Student: The target is the transcriptional regulator MraZ from Acidobacteriota, possibly one domain of it, and the binder is a nanobody. Both chains are numbered sequentially from their first residue.
Target sequence: MFRGNHPTRIDDKGRLKVPADFKREIEDKFQNQTFYVTSFNGKEARLYPMEEWERFEAKLAALPSLNPTRQKLLNVSNYYGQVVEMDGQGRVTIPGLLREAAEIKGEVAVMGFLQYLVVRNAEHLKNEIESAPFTAEDEKTLSDLGI
Starting nanobody, our first template: QVQLVESGGGLVQPGGSLRLSCAASGSRISLTIMGWYRQAPGKQRELVAHIFISGRIEYADSVKGRFTISRDNAKNTVYLQMNSLKPEDTAVYYCNEAKTVVAVPENLDSSLETSWGQGTQVTVSS

This is the structural model for those sequences.
Amino acid sequence: MFRGNHPTRIDDKGRLKVPADFKREIEDKFQNQTFYVTSFNGKEARLYPMEEWERFEAKLAALPSLNPTRQKLLNVSNYYGQVVEMDGQGRVTIPGLLREAAEIKGEVAVMGFLQYLVVRNAEHLKNEIESAPFTAEDEKTLSDLGI
Amino acid sequence: QVQLVESGGGLVQPGGSLRLSCAASGSRISLTIMGWYRQAPGKQRELVAHIFISGRIEYADSVKGRFTISRDNAKNTVYLQMNSLKPEDTAVYYCNEAKTVVAVPENLDSSLETSWGQGTQVTVSS
């Protein structure tokens, strides 16, 4: 499971160097270094190891094909999504459509979200944390769910 | 357009082995889910094995431990090594390509994003 934050830069070709800790974890757990790079909201890139994405898709396949939430998710995740292989230098390309929508350029945060990595514009992430902080009410909500 | 050509079928005695090949063109198998299915006369087509984009593999219970799916991305070819063959393995074997898990024939309400080969006959009898 991925955790932590690794500030980095995206290059002028839209490539991101996968942090060494995450790269090592991927190499230890998965048979190849193929990702599904996508977004559910156009504000961040999600980098799923391909096996994790295939497991997620299997869950979607089990839902009724007419479920409107399933259809919305397939639309947005296909709109932004691409299968991407890590190159020989440990870099993953973020698709141009997604980079533009999420302003993934310059300084970025690469964060572990348990089963996948999230890439955010560093300034956008900082502003969101400052403007919508985790509150005591949020903490109680999670405590009521057993966390 | 995607084309899948199976080969390697034939007549074999019980306990014997065969290796099936599926040569793909018009797509890169490293970016798709490849599978083997089989159909005996008068029966529905059934899953034999999948190999996913991730390299993860699934087998039908009836062939687990006897059959091995593999792929050679450089040759754009998928293989099915069939060992310890039984008369009940007699069928036409089909290669399948699906671009997503939803399009895999076993899971879907539609096969529009999937491609089939013409099949190769495997007959196991004395």
């Amino acid at each position: 499971m991925f955790r932590g934050n690794h500030p980095t830069r995206i290059d002028d070709k839209g490539r991101l160097k996968v942090p060494a800790d995450f790269k090592r974890e991927i190499e230890d757990k998965f048979q190849n270094q193929t990702f599904y790079v996508t977004s559910f909201n156009g504000k961040e890139a999600r980098l799923y190891p391909m096996e994790e994405w295939e497991r997620f898709e299997a869950k979607l396949a089990a839902l009724p094909s007419l479920n409107p939430t399933r259809q919305k998710l397939l639309n947005v995740s296909n709109y932004y999504g691409q299968v991407v292989e890590m190159d020989g230098q440990g870099r993953v390309t973020i698709p141009g459509l997604l980079r533009e929508a999420a302003e993934i350029k310059g300084e970025v945060a690469v964060m572990g979200f348990l089963q996948y990595l999230v890439v955010r514009n560093a300034e956008h992430l900082k502003n969101e944390i400052e403007s919508a902080p985790f509150t005591a009410e949020d903490e109680k909500t999670l405590s009521d769910l057993g966390i | 357009q995607v084309q899948l050509v199976e080969s390697g079928g034939g007549l074999v005695q019980p306990g014997g082995s065969l290796r099936l090949s599926c040569a793909a063109s018009g797509s890169r198998i490293s970016l798709t889910i490849m599978g083997w299915y089989r159909q005996a006369p008068g029966k529905q087509r059934e899953l034999v094995a999948h190999i996913f984009i991730s390299g993860r593999i699934e087998y039908a219970d009836s062939v687990k431990g006897r059959f091995t799916i593999s792929r050679d991305n450089a040759k754009n070819t998928v293989y099915l090594q069939m060992n310890s063959l039984k008369p009940e393995d007699t069928a036409v074997y089909y290669c399948n390509e699906a671009k997503t898990v939803v399009a895999v024939p076993e899971n879907l309400d539609s096969s529009l994003e999937t491609s089939w080969g013409q099949g190769t006959q495997v007959t196991v009898s004395s």

Tutor: Keep in mind that the complexes here are modelled structures, and the effects on binding are computed from them, not measured.

Student: Then take the first variant, arginine in place of Ser54 in CDR2. How does it fare?

Tutor: Predicted binding is sharply reduced, so the template stays as it is. Ser54 lies against target Met50 and Glu51, and it hydrogen-bonds to target Glu54 through its side chain. Its backbone also bonds to target Asn32 and Glu54. With arginine, the model finds no placement it can trust. Arginine's charge should suit those glutamates, so its bulk is the likelier problem.

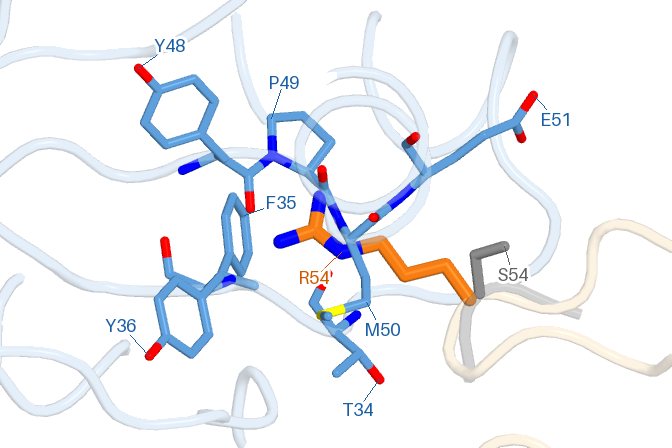
Arginine (orange) in place of Ser54 (gray), laid onto the earlier pose near target Met50 and Glu51 (blue). Dashes in these pictures mark polar contacts in a single prediction; the text goes by what most predictions agree on, which may be fewer bonds.

Student: The next variant has two CDR2 mutations: glutamine in place of Ser54 and leucine in place of Gly55. What do they do together?

Tutor: Together they are predicted to destabilize the complex severely, and neither is kept. Gly55 only brushes target Gln31 and Asn32, whereas Ser54 has the contacts just described. No dependable pose remains for either new residue. Glutamine is polar but larger than serine, which may be the trouble, though this pair can't separate the two mutations.

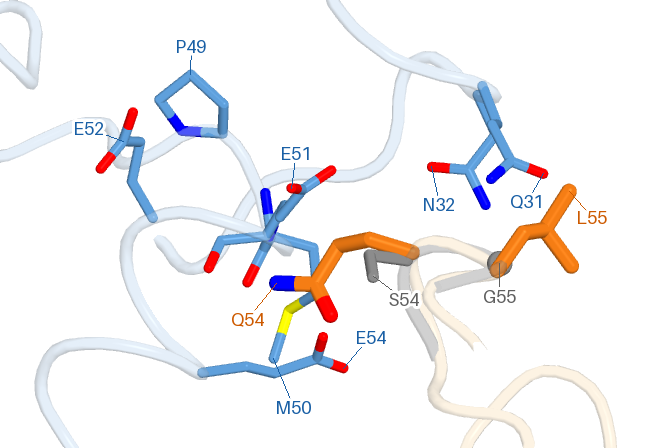
Glutamine in place of Ser54 and leucine in place of Gly55, laid onto the earlier pose near target Gln31, Asn32, Met50 and Glu54.

Student: What about leucine in place of Ile53, also in CDR2? Both are greasy and similar in size.

Tutor: Even so, predicted binding drops sharply, and the template keeps Ile53. That isoleucine rests on target Met50 and Val83, while its backbone hydrogen-bonds to target Asn32 and Glu54. The leucine variant has no reliable pose. Since hydrophobicity and size hardly change, side-chain shape is the probable cause, but the contacts alone don't prove it.

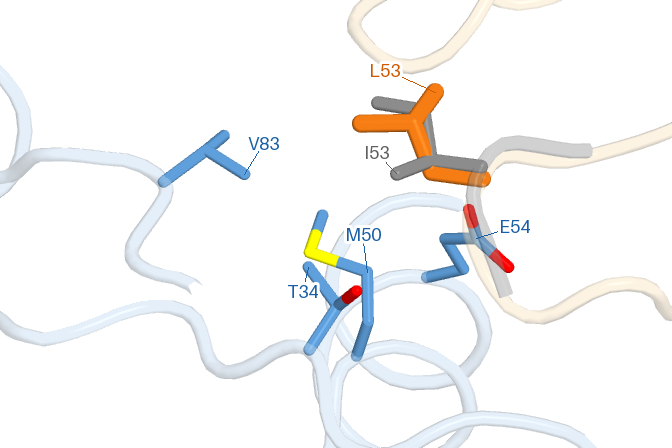
Leucine in place of Ile53, laid onto the earlier pose near target Met50, Glu54 and Val83.

Student: Now methionine in place of Ser54, combined with asparagine in place of Gly55.

Tutor: This pair is also predicted to destabilize the complex badly, so it is dropped. Methionine cannot replace the serine side chain's hydrogen bond to target Glu54, and it is bulkier. Again the modelled interface is not one to rely on, and the share due to asparagine at 55 is unknown.

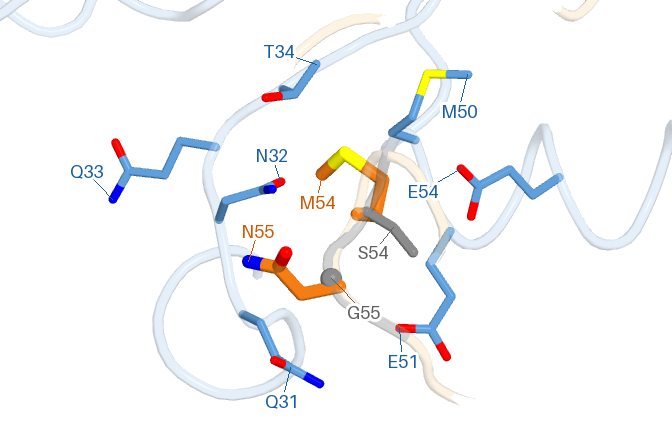
Methionine in place of Ser54 and asparagine in place of Gly55, laid onto the earlier pose near target Asn32, Met50, Glu51 and Glu54.

Student: Suppose arginine replaces Ile53 and serine replaces Gly55. Could a positive charge help near the target's glutamates?

Tutor: Not according to the model: predicted binding is much reduced, and the template is unchanged. Ile53 sits against nonpolar Met50 and Val83 of the target, a poor setting for a charged side chain. That plausibly explains why the pose is lost, although serine at 55 changes at the same time.

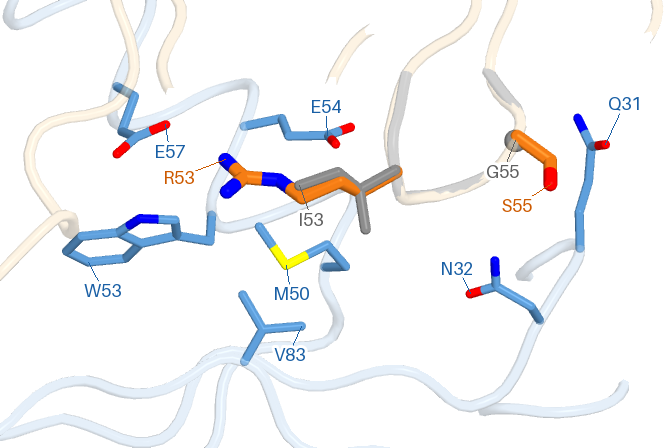
Arginine in place of Ile53 and serine in place of Gly55, laid onto the earlier pose near target Asn32, Met50, Glu54 and Val83.

Student: Next door, leucine in place of Phe52 removes an aromatic ring from CDR2. What follows?

Tutor: Predicted binding is essentially unchanged, and with no gain the mutation is not carried forward. Phe52 lies against target Glu54, and leucine does the same. Elsewhere, the backbone hydrogen bond from binder Val101 to target Glu57 disappears. The aromatic ring therefore doesn't seem essential here.

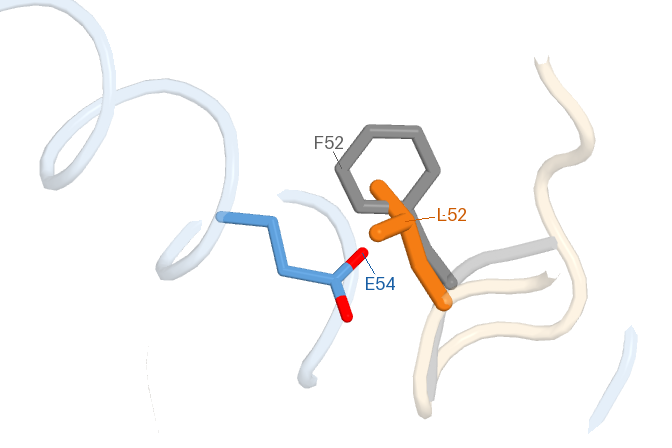
Leucine in place of Phe52, beside target Glu54.

Student: Threonine in place of Ser54 keeps the hydroxyl group. Is that a gentler swap?

Tutor: Its predicted effect is just as harsh: binding falls sharply, and Ser54 stays. Threonine could in principle still hydrogen-bond, yet the model offers no pose worth trusting. What it adds is a methyl group, so this spot against target Met50 and Glu51 may simply be too tight for it.

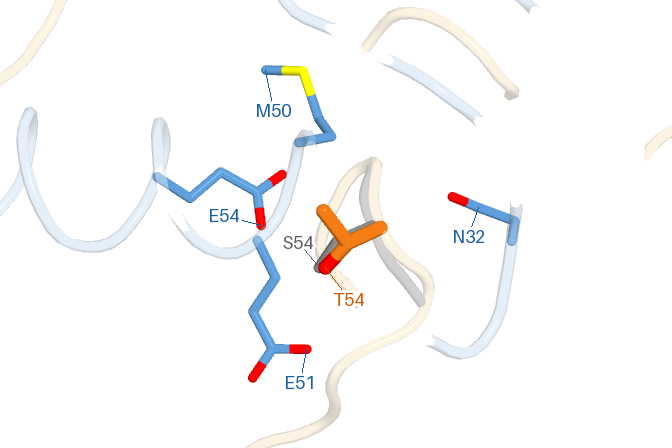
Threonine in place of Ser54, laid onto the earlier pose near target Asn32, Met50, Glu51 and Glu54.

Student: The next variant puts lysine in place of Ile53 and threonine in place of Gly55.

Tutor: That combination is predicted to destabilize the complex strongly, and the template remains the same. As with arginine, a charged side chain replaces a nonpolar one that rests on target Met50 and Val83. The mismatch is a reasonable explanation for the failed pose, but threonine at 55 may contribute.

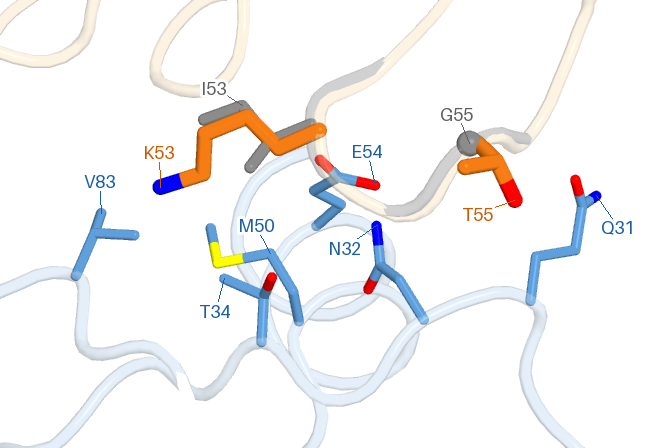
Lysine in place of Ile53 and threonine in place of Gly55, laid onto the earlier pose near target Asn32, Met50, Glu54 and Val83.

Student: Moving to other loops, consider phenylalanine in place of Leu31 in CDR1, with serine in place of Thr100 in CDR3.

Tutor: Predicted binding is greatly improved, and both mutations enter the template. Leu31 touches target Val83; Phe31 covers Val83 and reaches Glu85 too, perhaps because it is larger. Position 100 merely grazes target Glu57 before and after. Binder Asn107 also gains contact with target Ala61, and binder Arg56 is no longer close to the like-charged target Arg55. The wider reach of Phe31 is a tempting explanation, but the two mutations are not tested apart.

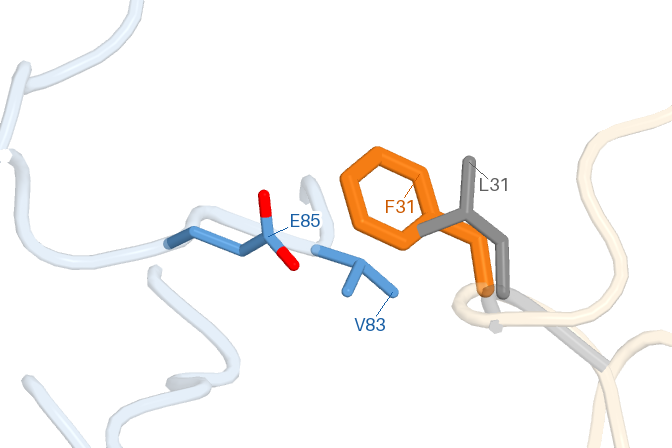
Phenylalanine in place of Leu31, near target Val83 and Glu85.

Student: On this new template, what happens with aspartate in place of Ser30 in CDR1 and arginine in place of Ile53?

Tutor: The pair is predicted to be strongly destabilizing, so neither is adopted. Ser30 lies at the edge of target Glu85, where aspartate would bring a second negative charge. Arginine again replaces the isoleucine that rests on Met50 and Val83. Either change could plausibly hurt, and without a trustworthy pose their effects can't be divided.

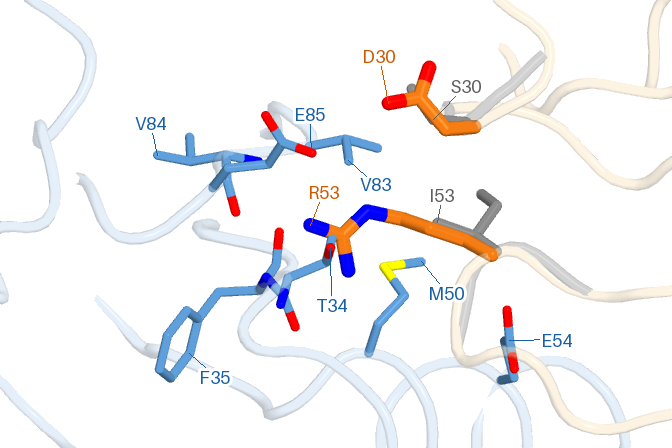
Aspartate in place of Ser30 and arginine in place of Ile53, laid onto the earlier pose near target Met50, Val83 and Glu85.

Student: Now leucine returns in place of Phe31, and glycine replaces Asn107 in CDR3.

Tutor: Predicted binding is reduced, though the pose survives; the template keeps Phe31 and Asn107. Leu31 still touches target Val83 but loses Glu85, and Gly107, having no side chain, gives up the contact with target Ala61. A salt bridge between binder Asp109 and target Arg70 also goes. Binder Arg56 gains one with target Glu54, which evidently doesn't compensate. Lost contact at both mutated sites fits the result, but their shares are unknown.

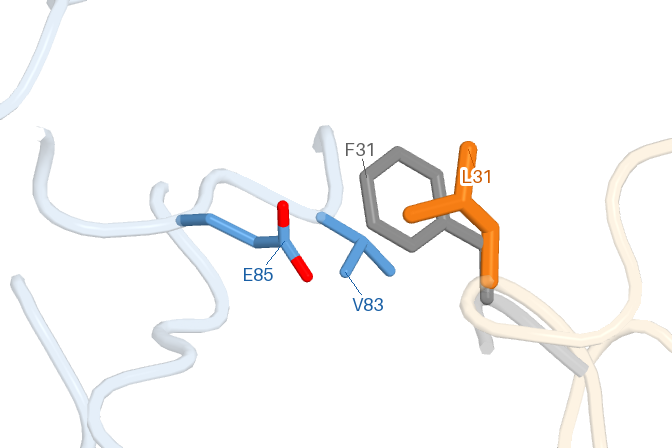
Leucine in place of Phe31, near target Val83 and Glu85.

Student: How about arginine in place of Leu112, farther along CDR3?

Tutor: Predicted binding stays about the same, so the template does too. Neither Leu112 nor the arginine makes any lasting contact with the target, which fits the flat result.

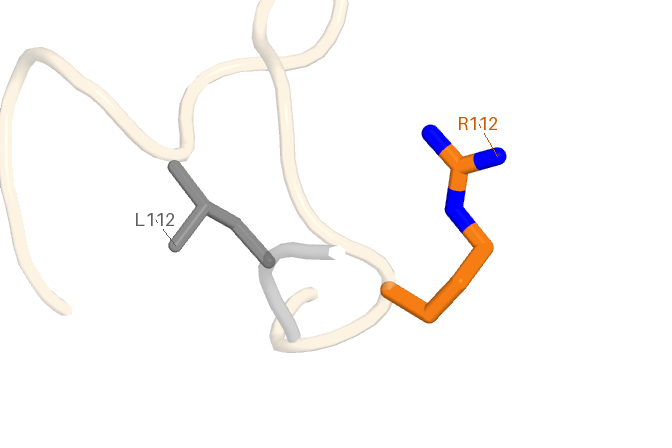
Arginine in place of Leu112, with the old binder laid onto the new pose and no target residue close enough to be drawn.

Student: Also in CDR3, leucine in place of Val102 adds a little length. Does it matter?

Tutor: It does: the mutation is predicted to stabilize the complex, and it joins the template. In the current pose Val102 only skims target Glu57, Leu60, Ala61 and Arg70. Leu102 settles against Leu60, Ala61 and Leu74. As this is the only mutation, the gain belongs to it, and the larger side chain's better fit to a nonpolar patch is the likely reason.

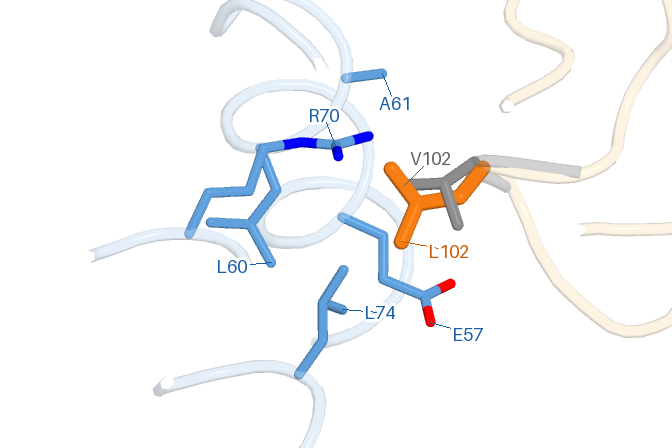
Leucine in place of Val102, near target Leu60, Ala61 and Leu74.

Student: With Leu102 in place, try tyrosine for Phe52 and leucine for Gly55, both in CDR2.

Tutor: Predicted binding is improved again, and both mutations are carried forward. Tyr52 keeps the contact with target Glu54. Residue 55 keeps its backbone hydrogen bond to target Gln31, and its new side chain also covers Gln31 and Asn32. The backbone bond from Ser54 to Asn32 is lost. The added contact at 55 may be what helps, but tyrosine's part isn't isolated.

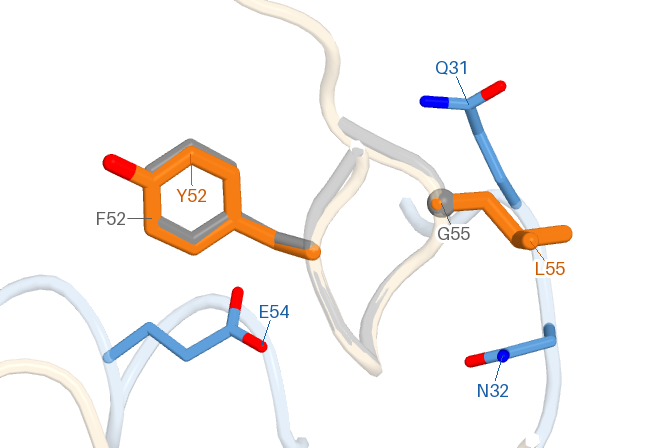
Tyrosine in place of Phe52 and leucine in place of Gly55, near target Gln31, Asn32 and Glu54.

Student: Does the altered CDR2 now tolerate threonine in place of Ser54?

Tutor: No, predicted binding collapses as it did before, and serine stays. In this template Ser54 still touches target Met50 and Glu51 and bonds to Glu54 through both backbone and side chain. With threonine the pose becomes unreliable once more, consistent with a site that has little room.

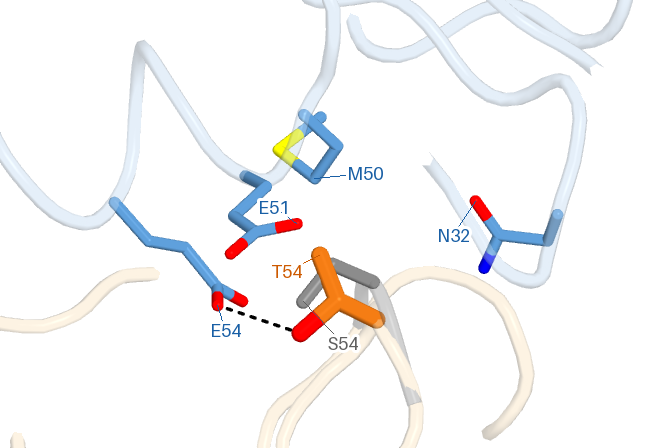
Threonine in place of Ser54, near target Met50, Glu51 and Glu54.

Student: Consider alanine in place of Ile53 with leucine in place of Val101 in CDR3.

Tutor: Predicted binding is reduced, and the template is kept. Ala53 retains the backbone bonds to target Asn32 and Glu54 and the contact with Met50, but is too short to hold Val83. Leu101 preserves all of Val101's contacts: target Glu54, Glu57 and Ala58, plus the backbone bond to Glu57. Binder Asn107 loses Ala61, while Arg56 gains a salt bridge with Glu54. The trimmed side chain at 53 is a plausible cause, not an isolated one.

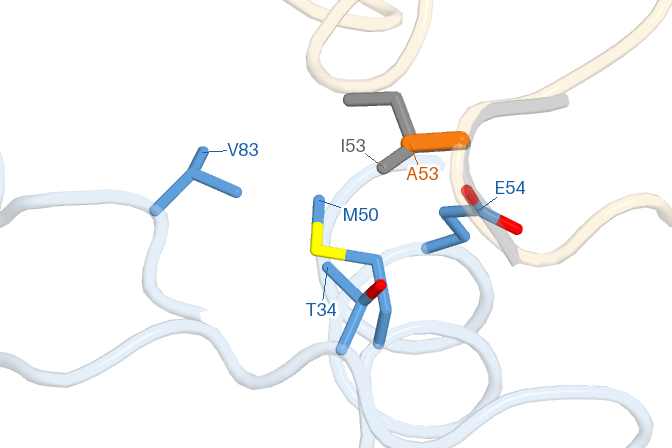
Alanine in place of Ile53, near target Met50, Glu54 and Val83.

Student: And methionine in place of Leu102, together with leucine in place of Asp109, both in CDR3?

Tutor: This variant is predicted to bind less well, so neither mutation is kept. Met102 touches the same target residues as Leu102: Leu60, Ala61 and Leu74. Asp109 only grazes target Ser65, and Leu109 has no steady contact. These contacts don't really explain the drop.

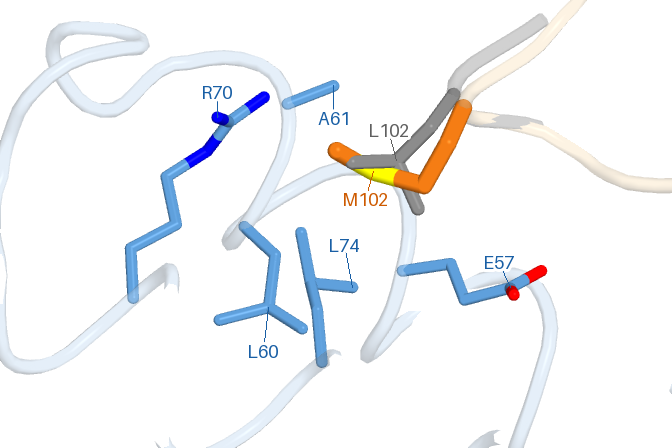
Methionine in place of Leu102, near target Leu60, Ala61 and Leu74.

Student: So which design finishes as the best?

Tutor: The template that carries Phe31, Tyr52, Leu55, Ser100 and Leu102. Its predicted binding is far better than the starting nanobody's, and its modelled interface is a confident one.
Final nanobody: QVQLVESGGGLVQPGGSLRLSCAASGSRISFTIMGWYRQAPGKQRELVAHIYISLRIEYADSVKGRFTISRDNAKNTVYLQMNSLKPEDTAVYYCNEAKSVLAVPENLDSSLETSWGQGTQVTVSS

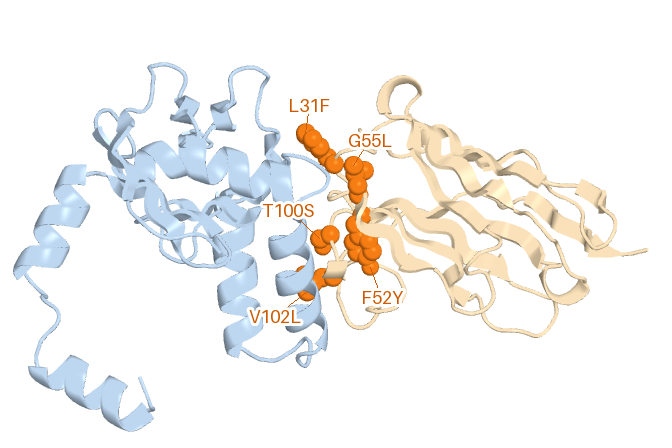
The whole final complex, with the target in pale blue, the binder in pale orange and the side chains that differ from the start as orange spheres.

Student: What, then, does this target want from a binder?

Tutor: The predictions favor a close-fitting CDR2 flanked by nonpolar contacts from CDR1 and CDR3. At 54, keep serine: it is small and bonds to target Glu54, and every larger replacement fails, even threonine, which retains the hydroxyl. At 53, keep isoleucine against Met50 and Val83. Leucine alone fails there, while lysine, arginine and alanine all do worse in combination with other mutations.

Position 31 appears to favor phenylalanine over leucine, reaching Val83 and Glu85, although both comparisons include a second mutation. At 102, leucine suits the patch of Leu60, Ala61 and Leu74 better than valine does; methionine is less clear, having been tried only alongside a change at 109. Position 52 is forgiving, since leucine matches phenylalanine, and tyrosine works alongside Leu55. Leucine at 55 seems helpful beside Gln31 and Asn32, provided Ser54 is left alone.

Above all, avoid bulk at 54 and charge at 53, and don't count on a new salt bridge from Arg56 to make up for contacts lost elsewhere.